# Mutations in a minibinder against a bacterial DUF1653 protein

The target is a bacterial DUF1653 domain-containing protein, and the sequence here may be just one domain of it.

Target sequence: MKINNELFLWGQYKHYKGHSCVVIGEAMHSETLEELVIYTHDGKLWCRPKKMFLENIEIDGKIIPRFQFIETKNHMPKGKANENLL

The binder is a 91-residue minibinder with this starting sequence: SNYSDYNKQALNIVDVTYKGETYTFLVAVRYARDANGKIEGAFMVADINKGEPVKSSEAESDLDRRLVEAAVAGDEDEVADLVIEILDEQQ

Predicted starting complex, target first:
Amino acid sequence: MKINNELFLWGQYKHYKGHSCVVIGEAMHSETLEELVIYTHDGKLWCRPKKMFLENIEIDGKIIPRFQFIETKNHMPKGKANENLL
Amino acid sequence: SNYSDYNKQALNIVDVTYKGETYTFLVAVRYARDANGKIEGAFMVADINKGEPVKSSEAESDLDRRLVEAAVAGDEDEVADLVIEILDEQQ
Repeated sequence: MKINNELFLWGQYKHYKGHSCVVIGEAMHSETLEELVIYTHDGKLWCRPKKMFLENIEIDGKIIPRFQFIETKNHMPKGKANENLL
Repeated sequence: SNYSDYNKQALNIVDVTYKGETYTFLVAVRYARDANGKIEGAFMVADINKGEPVKSSEAESDLDRRLVEAAVAGDEDEVADLVIEILDEQQ
């Protein structure tokens, strides 16, 4: 189940272009004060604004999520997103 | 269990060759120490090129606990070896 601002700790997500990632946590950008999502991509850890991670986008006249949560039966930890990840 | 009780974190990124293929894995651990100093925690192993979790759970088995301890210690060679054992377990 998605928790705290619709992110799931260690949850797998599918980007609209087809690649997959895992959300590692959240952080606060020290200069802009934006909430950031920390996630895996292309062998590294990346971040982006949480609003952008959770937004819907328009592709070919359809509104789809930028990142779609993928529920898996056996690999999803249970947790609350109110934990600090530093 | 509720992972919010594990207020400490360890992250290790290791490169592994397994059955002729190379991988970059993230081992993420959330943990706390009890009154005797024993580590209690949960972990996830994920392929971070593919963005795919391999395993995540409370650290219950002996293998799980050894992985968590190695990850907390930052012993990357041991983490890599134990990830290989996890991969064998998942086959």

The target's site combines hydrophobic strand residues, including Trp10, Val22 and Ile24, with polar Gln12, a loop around Gly43 and a stretch near the C-terminus. At the start, binder Ala28, Arg30, Ala42 and Met44 gather around target Trp10, while binder Ile48 meets the Gly43 loop.

All structures and outcomes here are computed predictions, untested by experiment. Each variant is built on the running best, and only improvements carry forward.

## Phenylalanine in place of Glu52

With phenylalanine in place of Glu52, the binder is expected to bind less tightly than the starting design. Both residues only graze target Gln12 and Val22 from the fourth strand, and the ring also brushes Pro77. Elsewhere, binder Tyr3 loses target Lys78, and binder Ser56 loses its hydrogen bond to the target's His75 backbone, which may explain the decline.

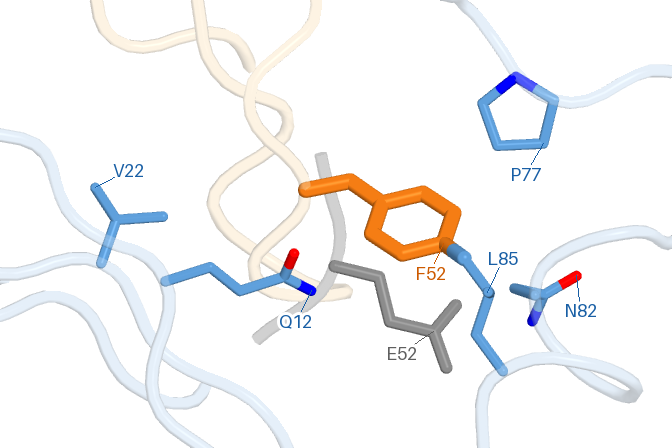
Phenylalanine (orange) in place of Glu52 (gray), with target Gln12, Val22 and Pro77 (blue). The close-ups each come from a single predicted structure, whose polar contacts are dashed; a bond that most other predictions lack is treated as absent in the text.

## Asparagine in place of Arg30

The Asn30 variant's affinity is estimated to be lower than that of the running best. Arginine reaches from the second strand to target Leu9, Trp10 and Leu85. Asparagine may be too short and polar to cover them, though the variant's pose is uncertain.

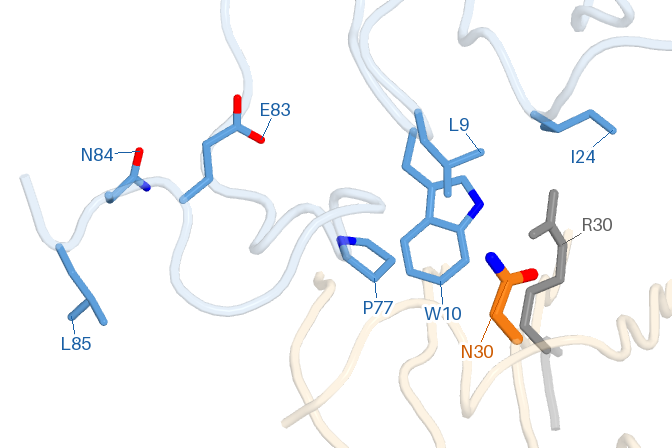
Asparagine in place of Arg30, with target Leu9, Trp10 and Leu85.

## Leucine in place of Gln9

Leucine in place of Gln9 leaves a weaker predicted binder. Glutamine skims target Leu85 and Leu86 from the first strand, whereas leucine settles against Leu86. Binder Tyr3 loses target Lys78, but the contacts do not clearly explain the result.

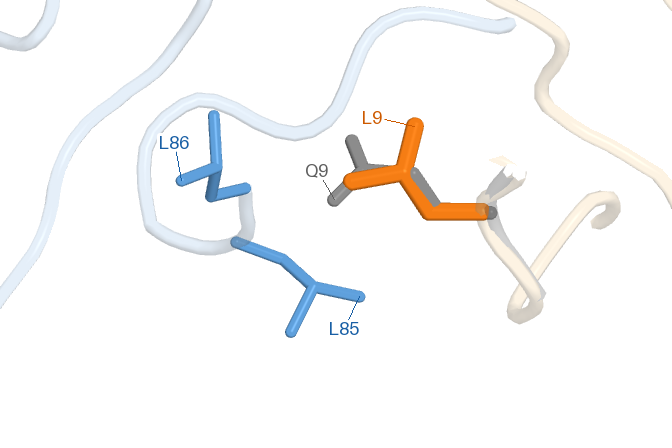
Leucine in place of Gln9, with target Leu85 and Leu86.

## Glutamate in place of Phe43

With glutamate in place of Phe43, the binder is expected to bind far less tightly, and it cannot be placed reliably. The phenylalanine, on the third strand, hardly meets target Trp10. It may instead support the binder's own fold, a role poorly suited to a charged side chain.

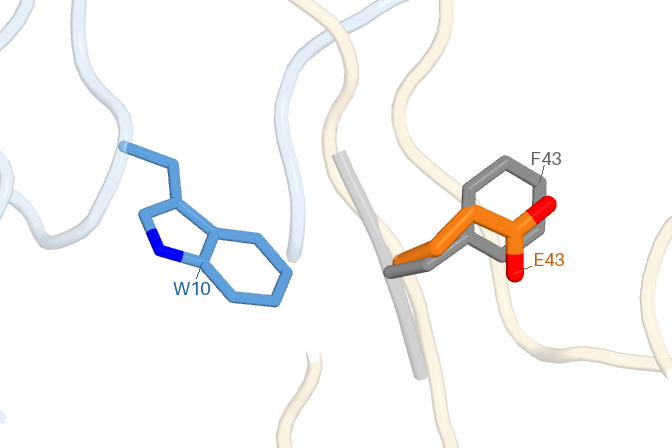
Glutamate in place of Phe43, overlaid on the earlier pose, with target Trp10.

## Valine in place of Pro53

The Val53 variant's affinity is estimated to be higher, and it becomes the running best. Proline rests against target Gln12. Valine hydrogen-bonds to that residue through its backbone and packs against target Val22. Unlike proline, valine has a backbone NH and favors strands, so it probably suits the fourth strand better. Binder Glu52 also gains packing with target Gln12, although binder Gly51 loses its hydrogen bond there and binder Tyr3 loses target Lys78.

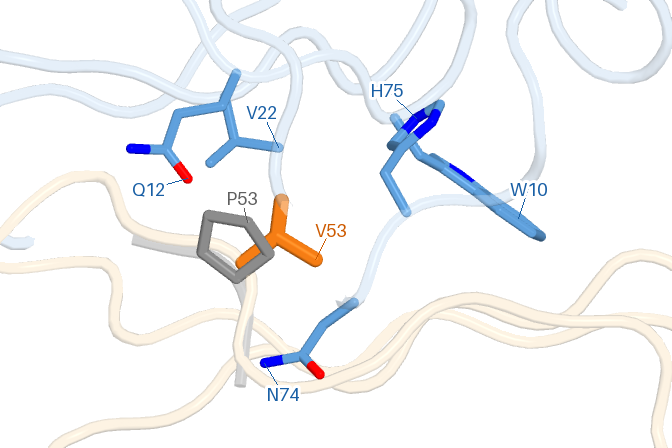
Valine in place of Pro53, with target Gln12 and Val22.

## Alanine in place of Ser56

Alanine in place of Ser56 leaves predicted binding about the same. In the running best, serine only skims target Trp10, His75 and Met76, and alanine is similarly loose beside Met76 and Pro77. The hydroxyl appears dispensable.

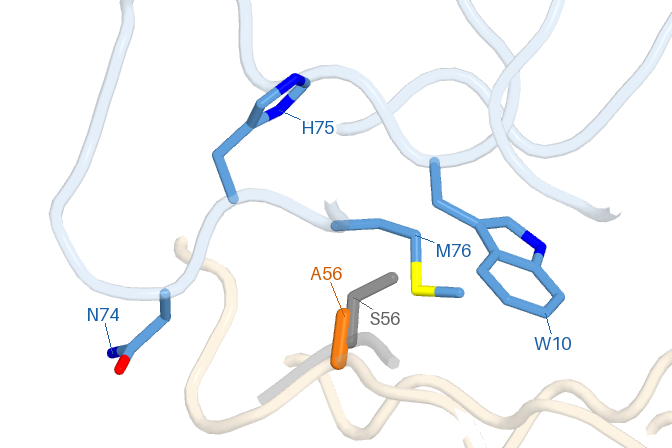
Alanine in place of Ser56, with target Trp10, His75 and Met76.

## Tyrosine in place of Arg30

With tyrosine in place of Arg30, the binder is expected to bind about as tightly. Tyrosine keeps the packing against target Leu9 and Trp10 while giving up Leu86. Taken with the asparagine variant, this suggests that reach and nonpolar surface matter more here than charge.

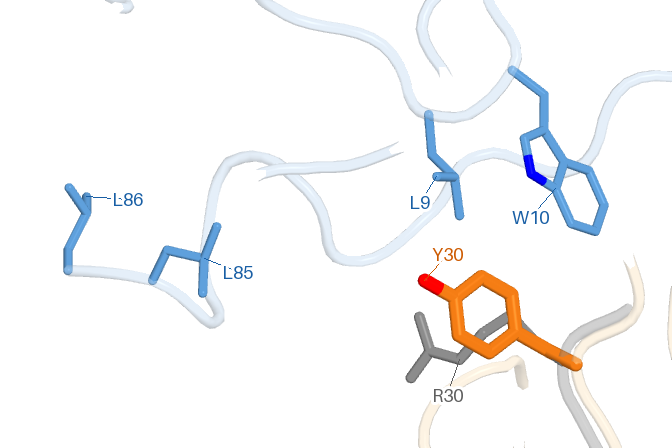
Tyrosine in place of Arg30, with target Leu9, Trp10 and Leu86.

## Methionine in place of Ile48

The Met48 variant's affinity is estimated to exceed that of the running best, so the mutation carries forward. Both loop residues pack against target Thr40 and Gly43 and form a backbone-to-backbone hydrogen bond with Gly43. Longer, more flexible methionine also reaches target Lys44 and Leu45, plausibly burying more nonpolar surface. Binder Gly51 gains a backbone hydrogen bond with target Cys21 as well.

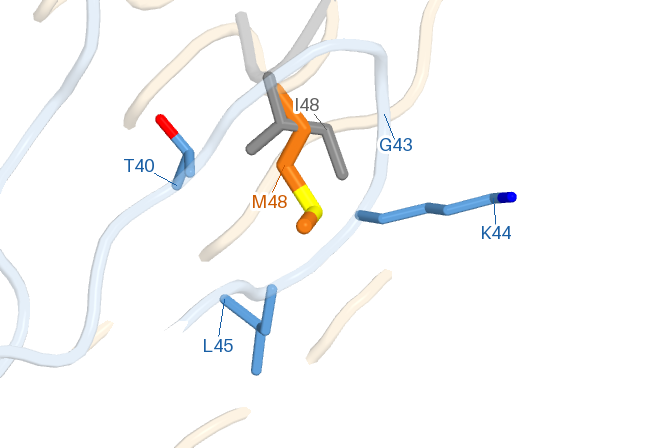
Methionine in place of Ile48, with target Thr40, Gly43, Lys44 and Leu45.

## Leucine in place of Gln90

Leucine in place of Gln90 leaves a roughly equal binder in the prediction. Glutamine, on the second helix, only brushes target Asn74, and leucine makes no lasting target contact, so little seems to be at stake.

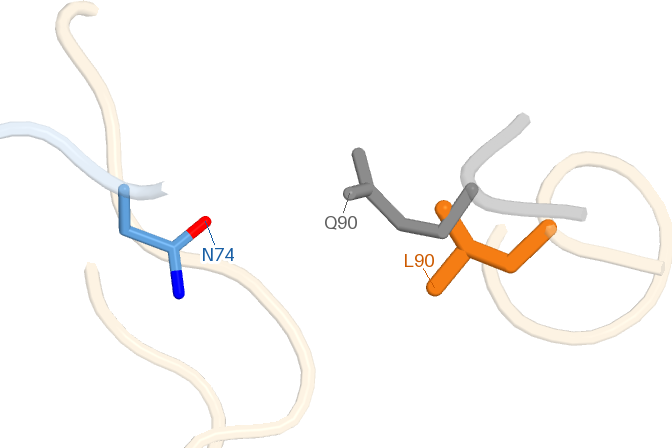
Leucine in place of Gln90, with target Asn74.

## Methionine in place of Ala42

With methionine in place of Ala42, the binder is expected to hold about as tightly. This third-strand position stays against target Trp10 and adds Met76. However, binder Asn49 loses its hydrogen bond to the target's Gly43 backbone, possibly offsetting the extra packing.

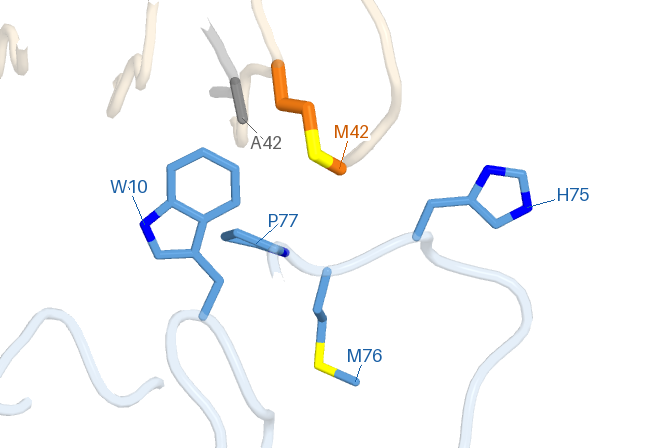
Methionine in place of Ala42, with target Trp10 and Met76.

## Glutamine in place of Tyr3

The Gln3 variant's affinity is estimated to be close to that of the running best. Tyrosine lies against target Trp10, while glutamine finds no steady partner on the target. This loop contact may be expendable because the binder's strands already cover the tryptophan.

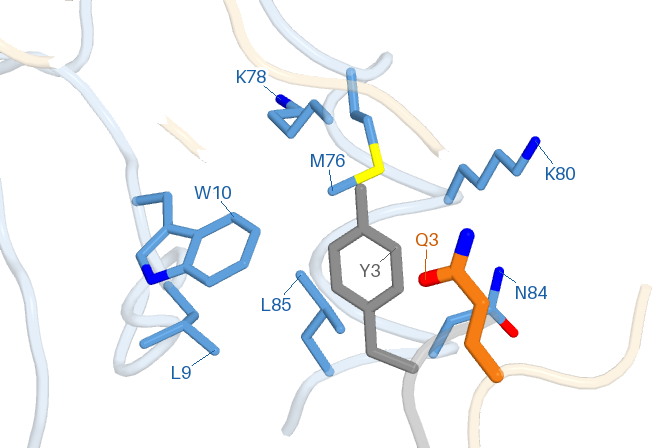
Glutamine in place of Tyr3, with target Leu9, Trp10 and Met76.

## Isoleucine in place of Leu26

Isoleucine in place of Leu26 yields a stronger predicted binder, which becomes the running best. Both side chains meet target Ile24 from the second strand, and binder Arg30 now gains packing with target Leu9. Isoleucine branches next to the backbone and may steady the strand or fit more snugly, though the contacts do not settle which.

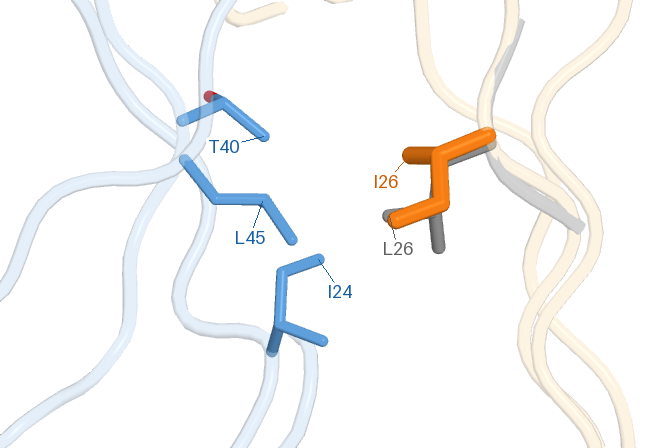
Isoleucine in place of Leu26, with target Ile24, Thr40 and Leu45.

## Isoleucine in place of Met48

With isoleucine back in place of Met48, the binder is expected to bind less tightly. It retains target Thr40, Gly43 and Lys44, along with the backbone hydrogen bond, but loses Leu45. New packing between binder Ser56 and target Met76 apparently does not compensate. The reversal points to target Leu45 as a likely source of methionine's advantage.

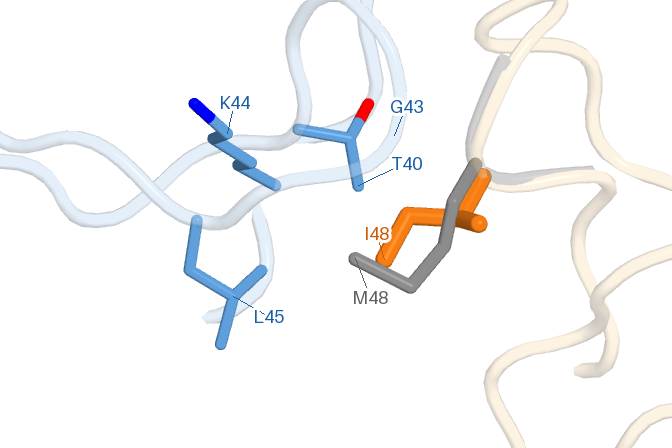
Isoleucine in place of Met48, with target Thr40, Gly43, Lys44 and Leu45.

## Arginine in place of Ser56

The Arg56 variant's estimated affinity is near that of the running best. Serine makes only glancing contacts. Arginine packs against target Trp10, His75 and Pro77, and hydrogen-bonds to Thr72 and the backbones of Trp10 and His75. Binder Tyr3 meanwhile leaves target Trp10. That loss, or the cost of ordering arginine and stripping away its water, may cancel the gains.

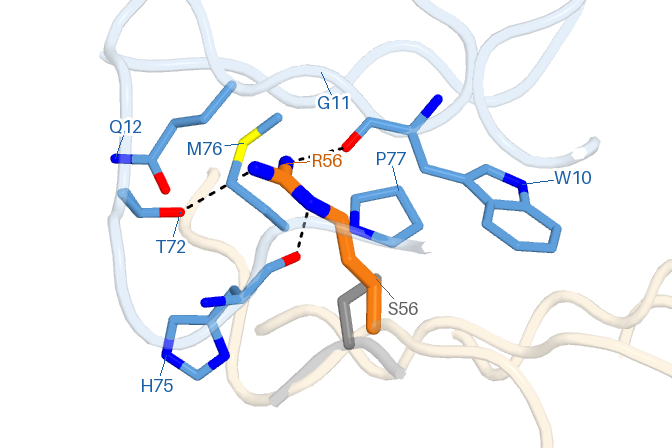
Arginine in place of Ser56, with target Trp10, Thr72, His75 and Pro77.

## Leucine in place of Gln90, alongside Ile26

Leucine in place of Gln90, now in a binder carrying Ile26, leaves predicted binding about the same. Again, a faint contact with target Asn74 disappears and nothing lasting replaces it.

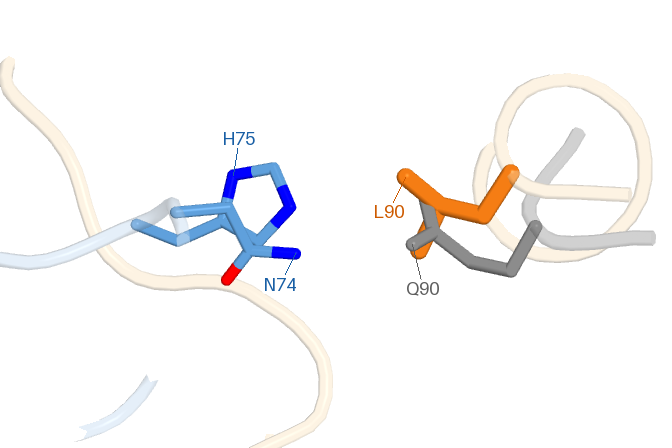
Leucine in place of Gln90, with target Asn74 and His75.

## Proline in place of Ser4

With proline in place of Ser4, the binder is expected to bind about as tightly. Neither residue engages the target consistently, and this loop seems to tolerate proline's stiffer backbone.

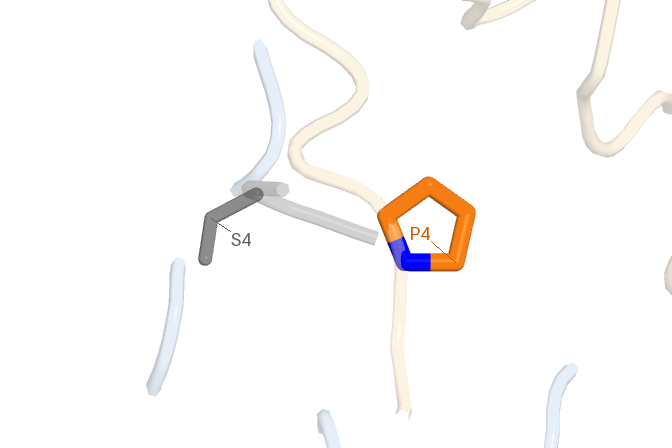
Proline in place of Ser4, with the earlier binder overlaid on the new pose and no target residue close enough to draw.

## Serine in place of Ile26

The Ser26 variant's affinity is estimated to be far lower than that of the running best. Small, polar serine scarcely reaches target Ile24, which isoleucine packs against. The binder shifts, and its Asn49 loses the hydrogen bond to the target's Gly43 backbone. The hydrophobic pairing therefore seems to anchor the pose.

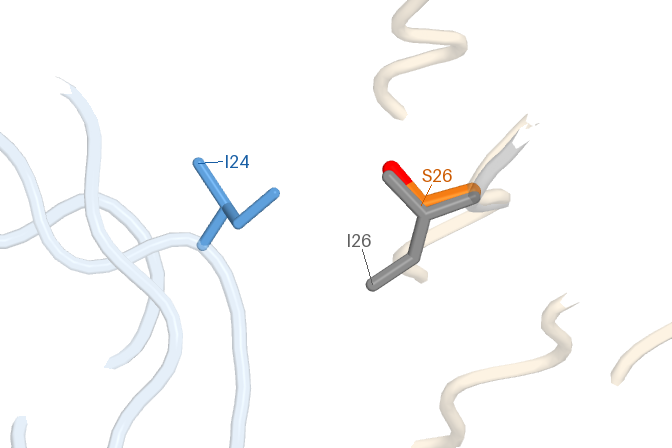
Serine in place of Ile26, with target Ile24 and the earlier binder overlaid on the new pose.

## Ile26, Met48 and Val53 together

The best design carries isoleucine in place of Leu26, methionine in place of Ile48 and valine in place of Pro53. It is predicted to bind far better than the starting design, with a confidently modelled interface.

Final sequence: SNYSDYNKQALNIVDVTYKGETYTFIVAVRYARDANGKIEGAFMVADMNKGEVVKSSEAESDLDRRLVEAAVAGDEDEVADLVIEILDEQQ

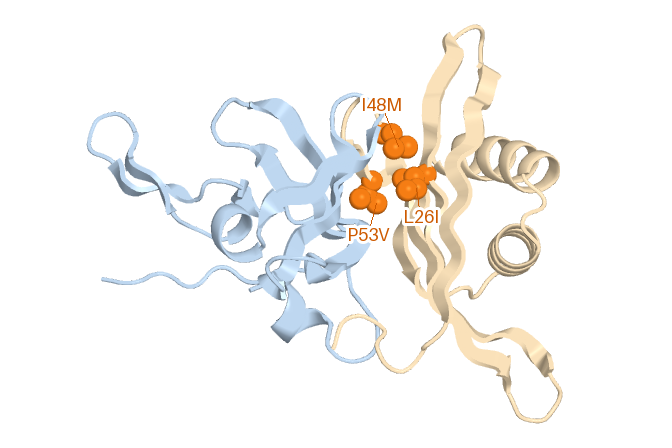
The final complex, with the target pale blue, the binder pale orange and the mutated side chains as orange spheres.

## What this target wants from a binder

The predictions favor hydrophobic cover over the target's strands, supported by backbone hydrogen bonds. Binder position 26 does best with a branched hydrophobic residue, isoleucine, against target Ile24. Position 48 favors a long, flexible side chain that reaches target Leu45 while its backbone pairs with Gly43. Position 53 favors a strand-forming residue such as valine, which meets target Val22 and hydrogen-bonds to Gln12. Binder Ala28, Ala42 and Met44 cover target Trp10, helped by a large side chain, arginine or tyrosine, at position 30.

In the binder, the predictions disfavor small polar residues at 26 or 30, glutamate at 43, phenylalanine at 52 and leucine at 9. Extra contacts from 42 or 56 bring no clear predicted gain, nor do the mutations tried at 3, 4 and 90.